Designing a minibinder against a Vibrio Tsi6 domain-containing protein

Target, a Tsi6 domain-containing protein from Vibrio: MLKNLLVDQIKYTIKLLDDKYKRSGEVIILEYTNMYKEVLASIENDDSNDSVKMKALRLLNLTRGYMESSSDYQQKFLDEMYKTEKLIRSF

Starting binder: MNKKIKKALKNILKALKELNPEVRAKDLVKIGEVYEGPEPYLKKAKKYMKKAIKNPKVSRKAFKKALLYLAQYFVIKAKEKGDEKEILKLD

Computed backbone of the complex, before any changes:
Amino acid sequence: MLKNLLVDQIKYTIKLLDDKYKRSGEVIILEYTNMYKEVLASIENDDSNDSVKMKALRLLNLTRGYMESSSDYQQKFLDEMYKTEKLIRSF
Amino acid sequence: MNKKIKKALKNILKALKELNPEVRAKDLVKIGEVYEGPEPYLKKAKKYMKKAIKNPKVSRKAFKKALLYLAQYFVIKAKEKGDEKEILKLD
């Protein structure tokens, strides 16, 4: 079920974002983590698929957003963010 | 891949590598997820290029932002043609 795949991917990406925040303290990482958690909470609260989709669409440009503010592109959390964004486009 | 899109992406990648030598073609693929089509990203690229020209204090940062939006525009157009794997070959 595509929704279950999205939940699993979001949870994994949040773990990597939390780890990145512990290492770097970057406010932008905390912002991204909170946005990911909002989508997860929407799913866990059984919000309508349309409501979940609208919140999830806010995640689509975050990889580019990080690349605007950082030069460190070779990181696993960015790769997982991209995978999340691909799943959302398919949702 | 369309010859004009390929040339544009090669030039954008070269410019991004001048700003950050670690940038790879796979990083271009990461920024190409969309929910509304490519044209807004071209508009944003033009906006930030104008800002980079007008304001020397922020010109490098605005130029990087313009390049990333322009990359996003052309990556999306390439993906619309099914050429995502061809982007990976630009390195």
């Amino acid at each position: 079920m595509l929704k279950n795949l999205l939940v699993d991917q979001i949870k994994y990406t949040i773990k990597l974002l939390d780890d990145k925040y512990k290492r770097s303290g970057e406010v932008i990482i905390l912002e991204y983590t909170n946005m990911y958690k909002e989508v997860l909470a929407s799913i866990e609260n059984d919000d309508s698929n349309d409501s979940v989709k609208m919140k999830a669409l806010r995640l689509l440009n975050l990889t580019r957003g990080y690349m605007e503010s950082s030069s460190d592109y070779q990181q696993k959390f960015l790769d997982e963010m991209y995978k999340t964004e691909k799943l959302i486009r398919s949702f | 891949m369309n010859k004009k899109i390929k040339k544009a992406l090669k030039n954008i990648l070269k410019a991004l590598k001048e700003l950050n030598p670690e940038v790879r073609a796979k990083d271009l693929v990461k920024i190409g997820e969309v929910y509304e089509g490519p044209e807004p990203y071209l508009k944003k690229a033009k906006k930030y290029m104008k800002k980079a020209i007008k304001n020397p204090k922020v010109s490098r940062k605005a130029f990087k932002k313009a390049l990333l939006y322009l990359a996003q525009y052309f990556v999306i157009k390439a993906k619309e043609k099914g050429d995502e794997k061809e982007i990976l070959k630009l390195d």

All structures and binding outcomes here are computed, not measured.

1. Could the binder replacements K30W, V34W and K65N weaken the interaction with the target? Yes, they are predicted to weaken it. In the starting design, K30 on binder helix 2 lies against target T63 and Y82 and forms a salt bridge with target D79, which tryptophan cannot do. The candidate cannot be placed reliably, so blaming that loss is only an inference. The start remains the running best.

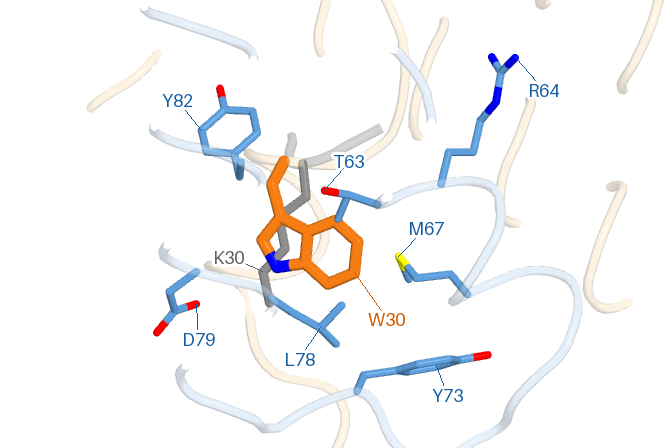
Binder K30W near target T63, D79 and Y82, with the old side chain gray, the new one orange and target residues blue. In every panel, a dashed line is a polar contact in that particular model; the text goes by what most predictions agree on, which may be fewer bonds.

2. What is the best estimate for E22D, D27N and K30Y: do they strengthen, weaken or preserve binding? They strengthen it, by this prediction, and give the new running best. Binder Y30 trades the salt bridge for a hydrogen bond to target D79 and nestles against target T63, L78, D79 and Y82. Binder N27 meets target M67, and both its side chain and the backbone at binder position 22 now hydrogen-bond to target Q75 instead of Q74. An aromatic ring with a polar tip plausibly suits this partly greasy patch, though the replacements share the credit.

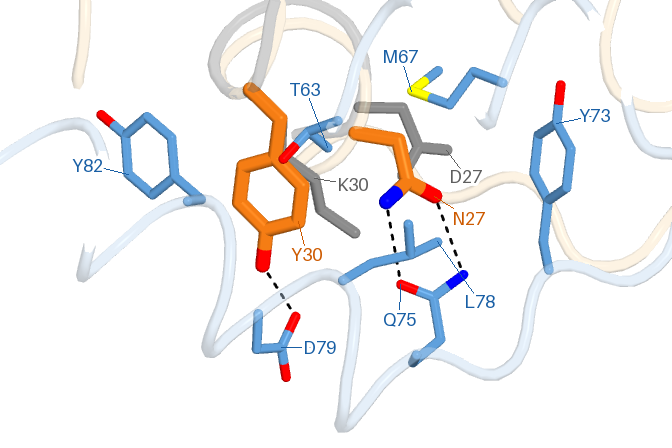
Binder K30Y and D27N with target T63, M67, Q75, L78, D79 and Y82.

3. If K26T, L68K and Q72K are introduced, does predicted binding go down? Yes, it drops sharply, and no dependable complex emerges. Binder K26 otherwise pairs with target D79, while L68 and Q72 on binder helix 4 both contact target R64. Losing a salt bridge and placing lysines beside an arginine could both be costly.

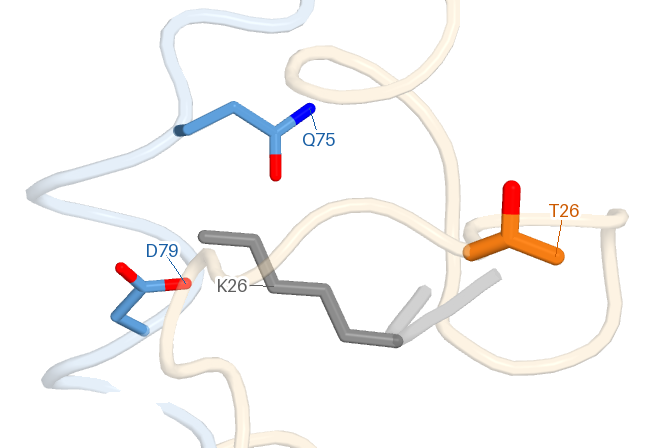
Binder K26T, overlaid on the earlier pose, with target Q75 and D79.

4. Which way does predicted affinity move with N27V, K65Y and E84P? Far downward, with no clear binding geometry. Valine cannot make the hydrogen bond from binder N27 to target Q75. Binder K65 and E84 only graze the target, but proline may disturb binder helix 5.

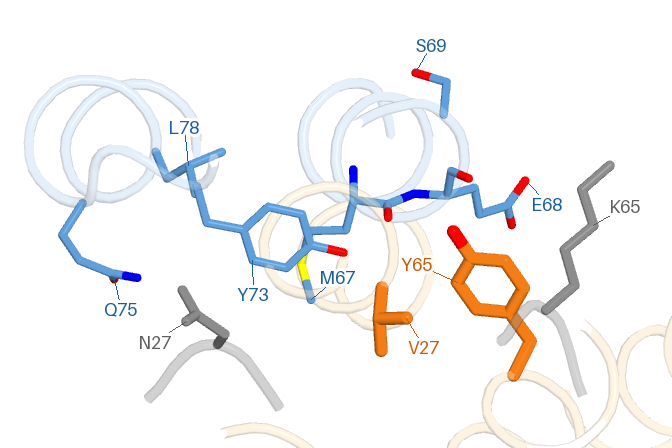
Binder N27V and K65Y, overlaid on the earlier pose, with target M67, E68 and Q75.

5. True or false: N27D, Y30K and E33D make a weaker binder? True, it is predicted to be much weaker, and its placement is uncertain. Binder positions 27 and 30 revert to their starting residues, putting a charge beside target M67 and removing the ring from target L78 and Y82. The effect of shortening binder E33, a loop residue against target R89, cannot be separated out.

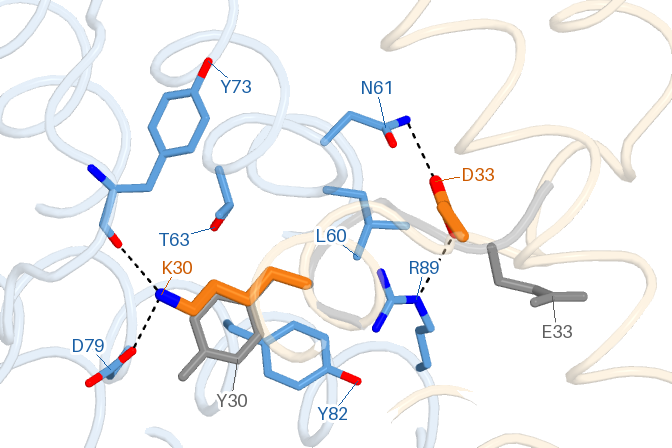
Binder Y30K and E33D with target T63, D79, Y82 and R89.

6. Could Y30N, Y69D and Q72E weaken the interaction? Yes, the prediction is a large loss, without a trustworthy structure. Asparagine probably cannot cover the surface that binder Y30 does. Binder Y69 leans on target R64 and hydrogen-bonds to target E68, so new acids on helix 4 might be repelled by that glutamate despite the nearby arginine.

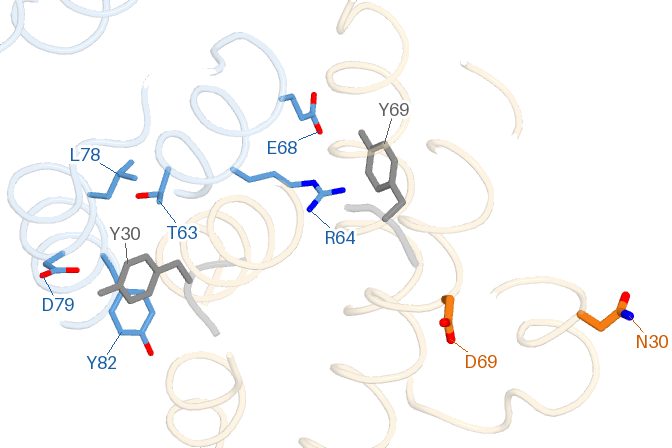
Binder Y30N and Y69D, overlaid on the earlier pose, with target R64, E68, D79 and Y82.

7. Do N20L, Y30T and G32Q strengthen, weaken or preserve binding? They weaken it greatly, by this prediction, and leave the new contacts unresolved. Leucine cannot reproduce the side-chain hydrogen bonding of binder N20, which reaches the backbone of target S71, and threonine is much smaller than binder Y30. Replacing G32 may also restrict the binder's loop.

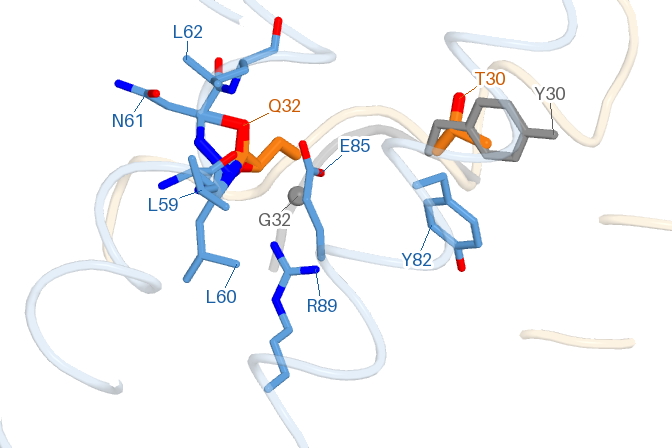
Binder Y30T and G32Q with target L60, N61, Y82 and R89.

8. With K26H, N27F and Y35D, does predicted binding go down? Yes, steeply, and no convincing arrangement is found. Mostly neutral histidine is a poor substitute for binder K26 opposite target D79, and phenylalanine offers target Q75 no hydrogen bond. Binder Y35 has no lasting target contact to lose.

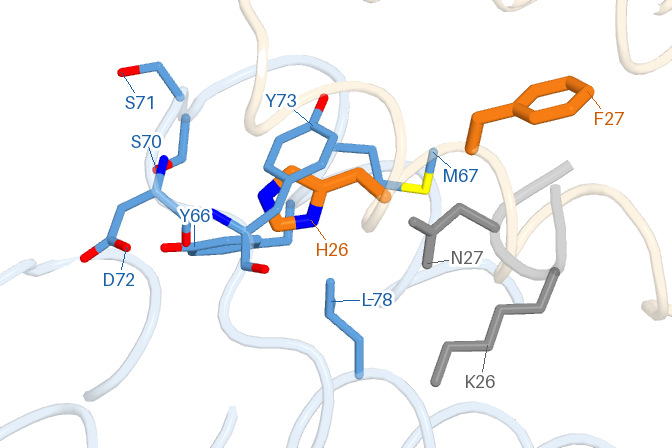
Binder K26H and N27F, overlaid on the earlier pose, with target M67, Y73 and L78.

9. Where does predicted affinity go with N20A, E33D and K64H? Far upward, making this the running best. Binder D33 gains a salt bridge to target R89 and a hydrogen bond to target Y82. On helix 4, binder H64 keeps a hydrogen bond to the backbone of target M67 and exchanges one to target S70 for one to target Y73. Binder A20 loses its hydrogen bond but still rests on target S71 and Y73. The shorter side chains at 33 and 64 may position their polar groups better, though no replacement is isolated, and E33D does not rescue candidate 5.

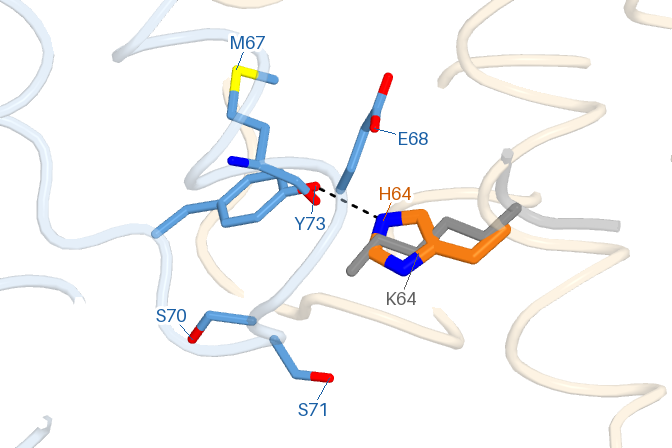
Binder K64H with target M67, S70 and Y73.

10. True or false: A20S, L68V and Q72N make a weaker binder? False; predicted binding barely shifts, and candidate 9 stays the running best. Binder S20 adds a hydrogen bond to the backbone of target S71, while binder V68 no longer reaches target M67 and binder N72 only brushes target R64. Gains and losses may cancel.

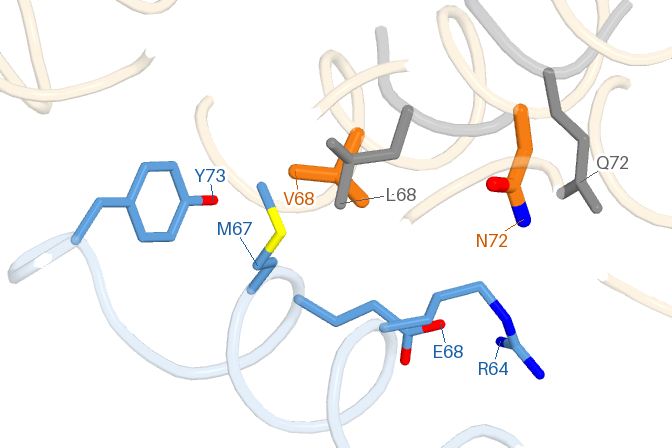
Binder L68V and Q72N with target R64, M67 and E68.

11. Could N27V, Y35L and K65H weaken the interaction? Yes, they are expected to weaken it severely, and the binder has no settled position. As in candidate 4, valine removes the amide that bonds to target Q75, and its branching may strain helix 2. Binder Y35 now lies on target R89 in the running best, so its replacement could matter too.

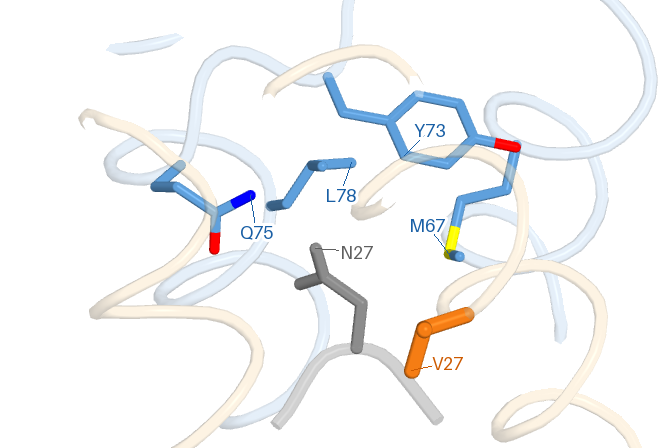
Binder N27V, overlaid on the earlier pose, with target M67 and Q75.

12. Are Y30K, K57I and H64K likelier to strengthen, weaken or preserve binding? They weaken it greatly, by the computed estimate. No reliable complex shows why, but flexible lysines displace the rings that engage target Y82 and Y73. Binder K57 makes no persistent target contact, so it is a less obvious cause.

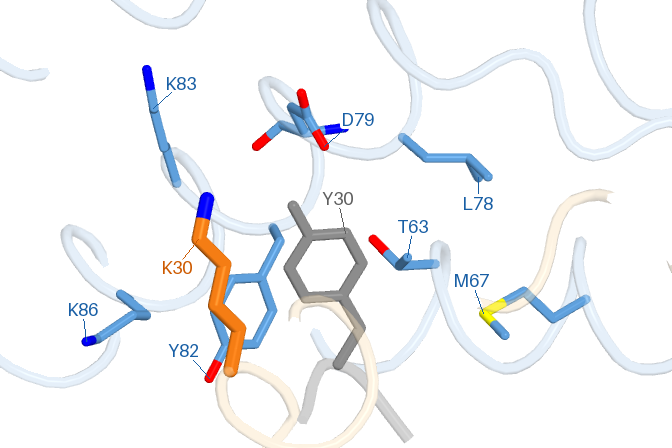
Binder Y30K, overlaid on the earlier pose, with target T63, L78, D79 and Y82.

13. If A20M, K26R and L68F go in, does predicted binding fall? Yes, a long way. Binder M20 keeps the loop's contacts, binder R26 retains the salt bridge to target D79, and binder F68 extends onto target R64. Meanwhile, binder Y69 and Q72 lose their hold on that arginine. The bulkier ring may crowd them, but the contacts do not fully explain so large a drop.

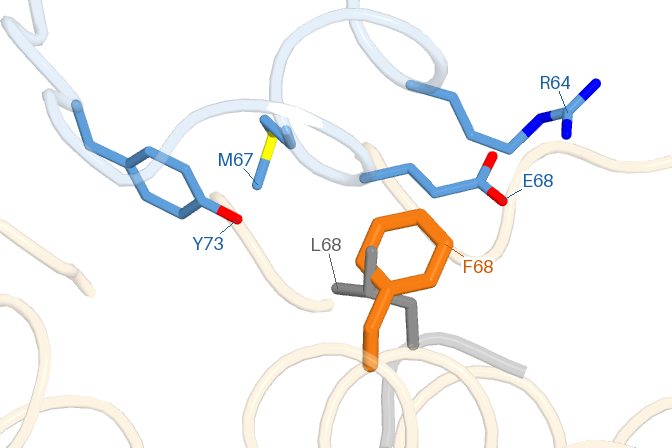
Binder L68F with target R64, M67 and E68.

14. In which direction do N27D, K65Q and Y69I move predicted affinity? Sharply downward, with the docking left uncertain. Aspartate resembles binder N27 in shape but adds a charge near target M67 and cannot donate a hydrogen bond to target Q75. Isoleucine also lacks the flat face that binder Y69 offers target R64. Either could contribute.

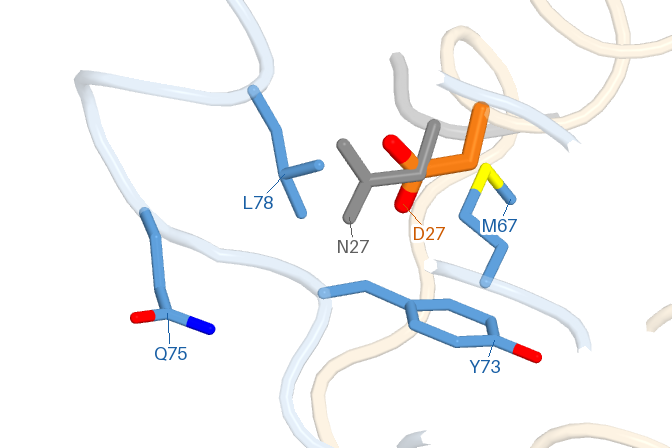
Binder N27D with target M67, Y73 and Q75.

15. True or false: A20T, Y30V and L68W make a weaker binder? True, far weaker in the prediction, which yields no firm structure. Valine has neither the reach of binder Y30 nor its hydroxyl for target D79, and tryptophan may be too large for the place binder L68 occupies against target M67 and E68.

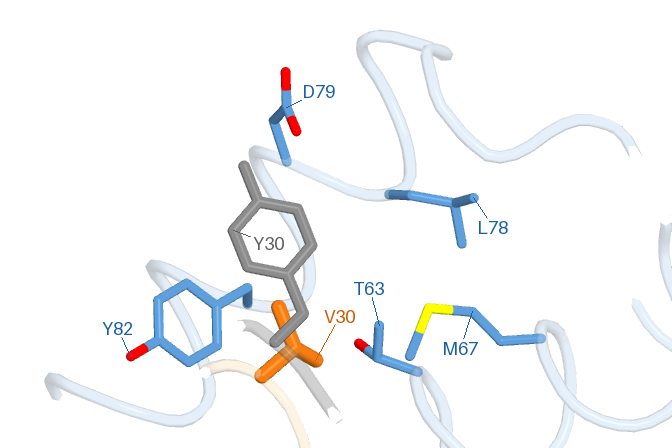
Binder Y30V with target T63, L78, D79 and Y82.

16. Could A20S, D22E and N27Q weaken the interaction? Yes, the modelled loss is large, and the new contacts are unclear. Since A20S is tolerated in candidate 10, suspicion falls on lengthening binder D22 and N27, which both hydrogen-bond to target Q75, the former through backbone. Spacing may matter here as much as chemistry.

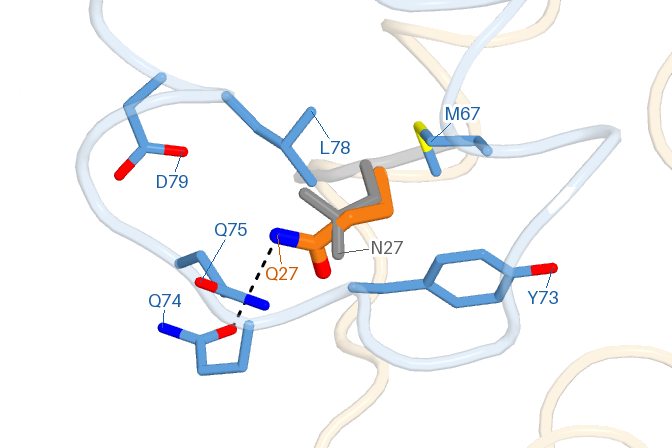
Binder N27Q with target M67, Y73 and Q75.

17. What is the estimate for N27L, I31F and Q72E: stronger, weaker or unchanged binding? Much weaker, as computed, with no credible fit. Leucine matches binder N27 roughly in size but lacks its polarity. Phenylalanine may overfill the site of binder I31 against target R64 and M67, and an acid offered to that arginine does not compensate.

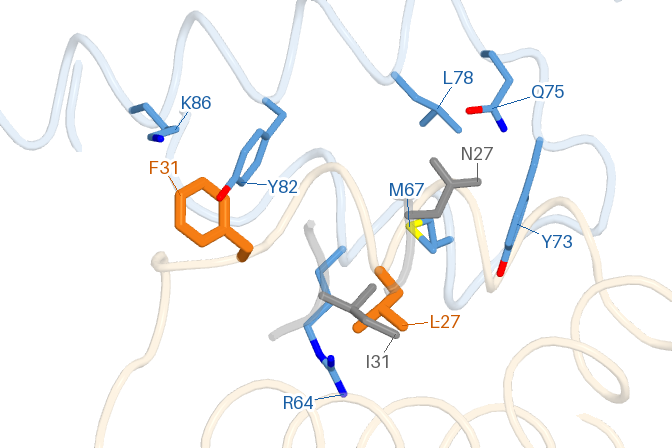
Binder I31F and N27L, overlaid on the earlier pose, with target R64, M67 and Q75.

18. With I31L, I53K and K65R, does predicted binding go down? No, it goes up, and this becomes the running best. Binder L31 still sits against target R64 and M67, though a backbone hydrogen bond to the arginine disappears. Binder K53 has no stable target contact, and binder R65 only skims target E68. The contacts do not explain the gain; leucine's preference for helices is one possibility.

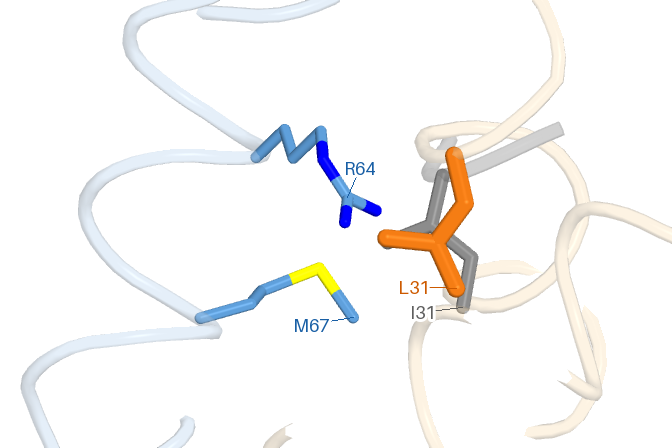
Binder I31L with target R64 and M67.

The overall best is candidate 18, predicted to bind far better than the start. It carries N20A, E22D, D27N, K30Y, I31L, E33D, I53K, K64H and K65R.

Its sequence: MNKKIKKALKNILKALKELAPDVRAKNLVYLGDVYEGPEPYLKKAKKYMKKAKKNPKVSRKAFHRALLYLAQYFVIKAKEKGDEKEILKLD

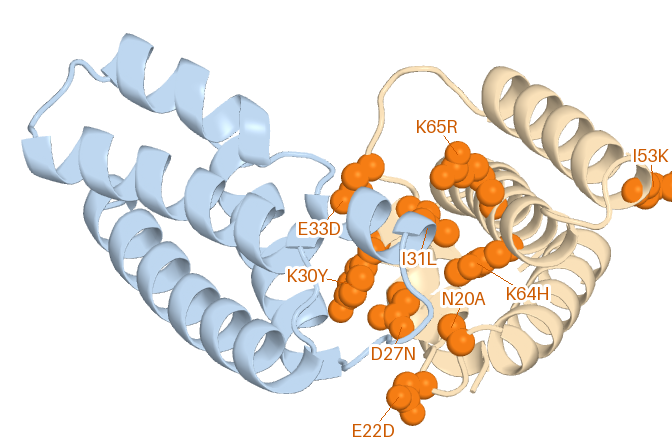
The final complex, with the target pale blue, the binder pale orange and side chains that differ from the start as orange spheres.

The predictions favor an interface built on binder helix 2: tyrosine at 30 for target T63, L78, D79 and Y82, asparagine at 27 for target M67 and Q75, lysine at 26 for target D79, and a medium aliphatic residue at 31 for target R64 and M67. In the binder's loops, they favor a small residue at 20, aspartate at 22, and aspartate at 33 opposite target R89. On binder helix 4, they favor histidine at 64 for target M67 and Y73, leucine or valine at 68, and tyrosine at 69 with a neutral amide at 72 beside target R64.

They disfavor candidates that replace binder N27 or Y30, even conservatively, put bulky aromatics at 31 or 68, or add charges at 68, 69 or 72. Because the replacements always come in groups, each of these preferences remains an inference.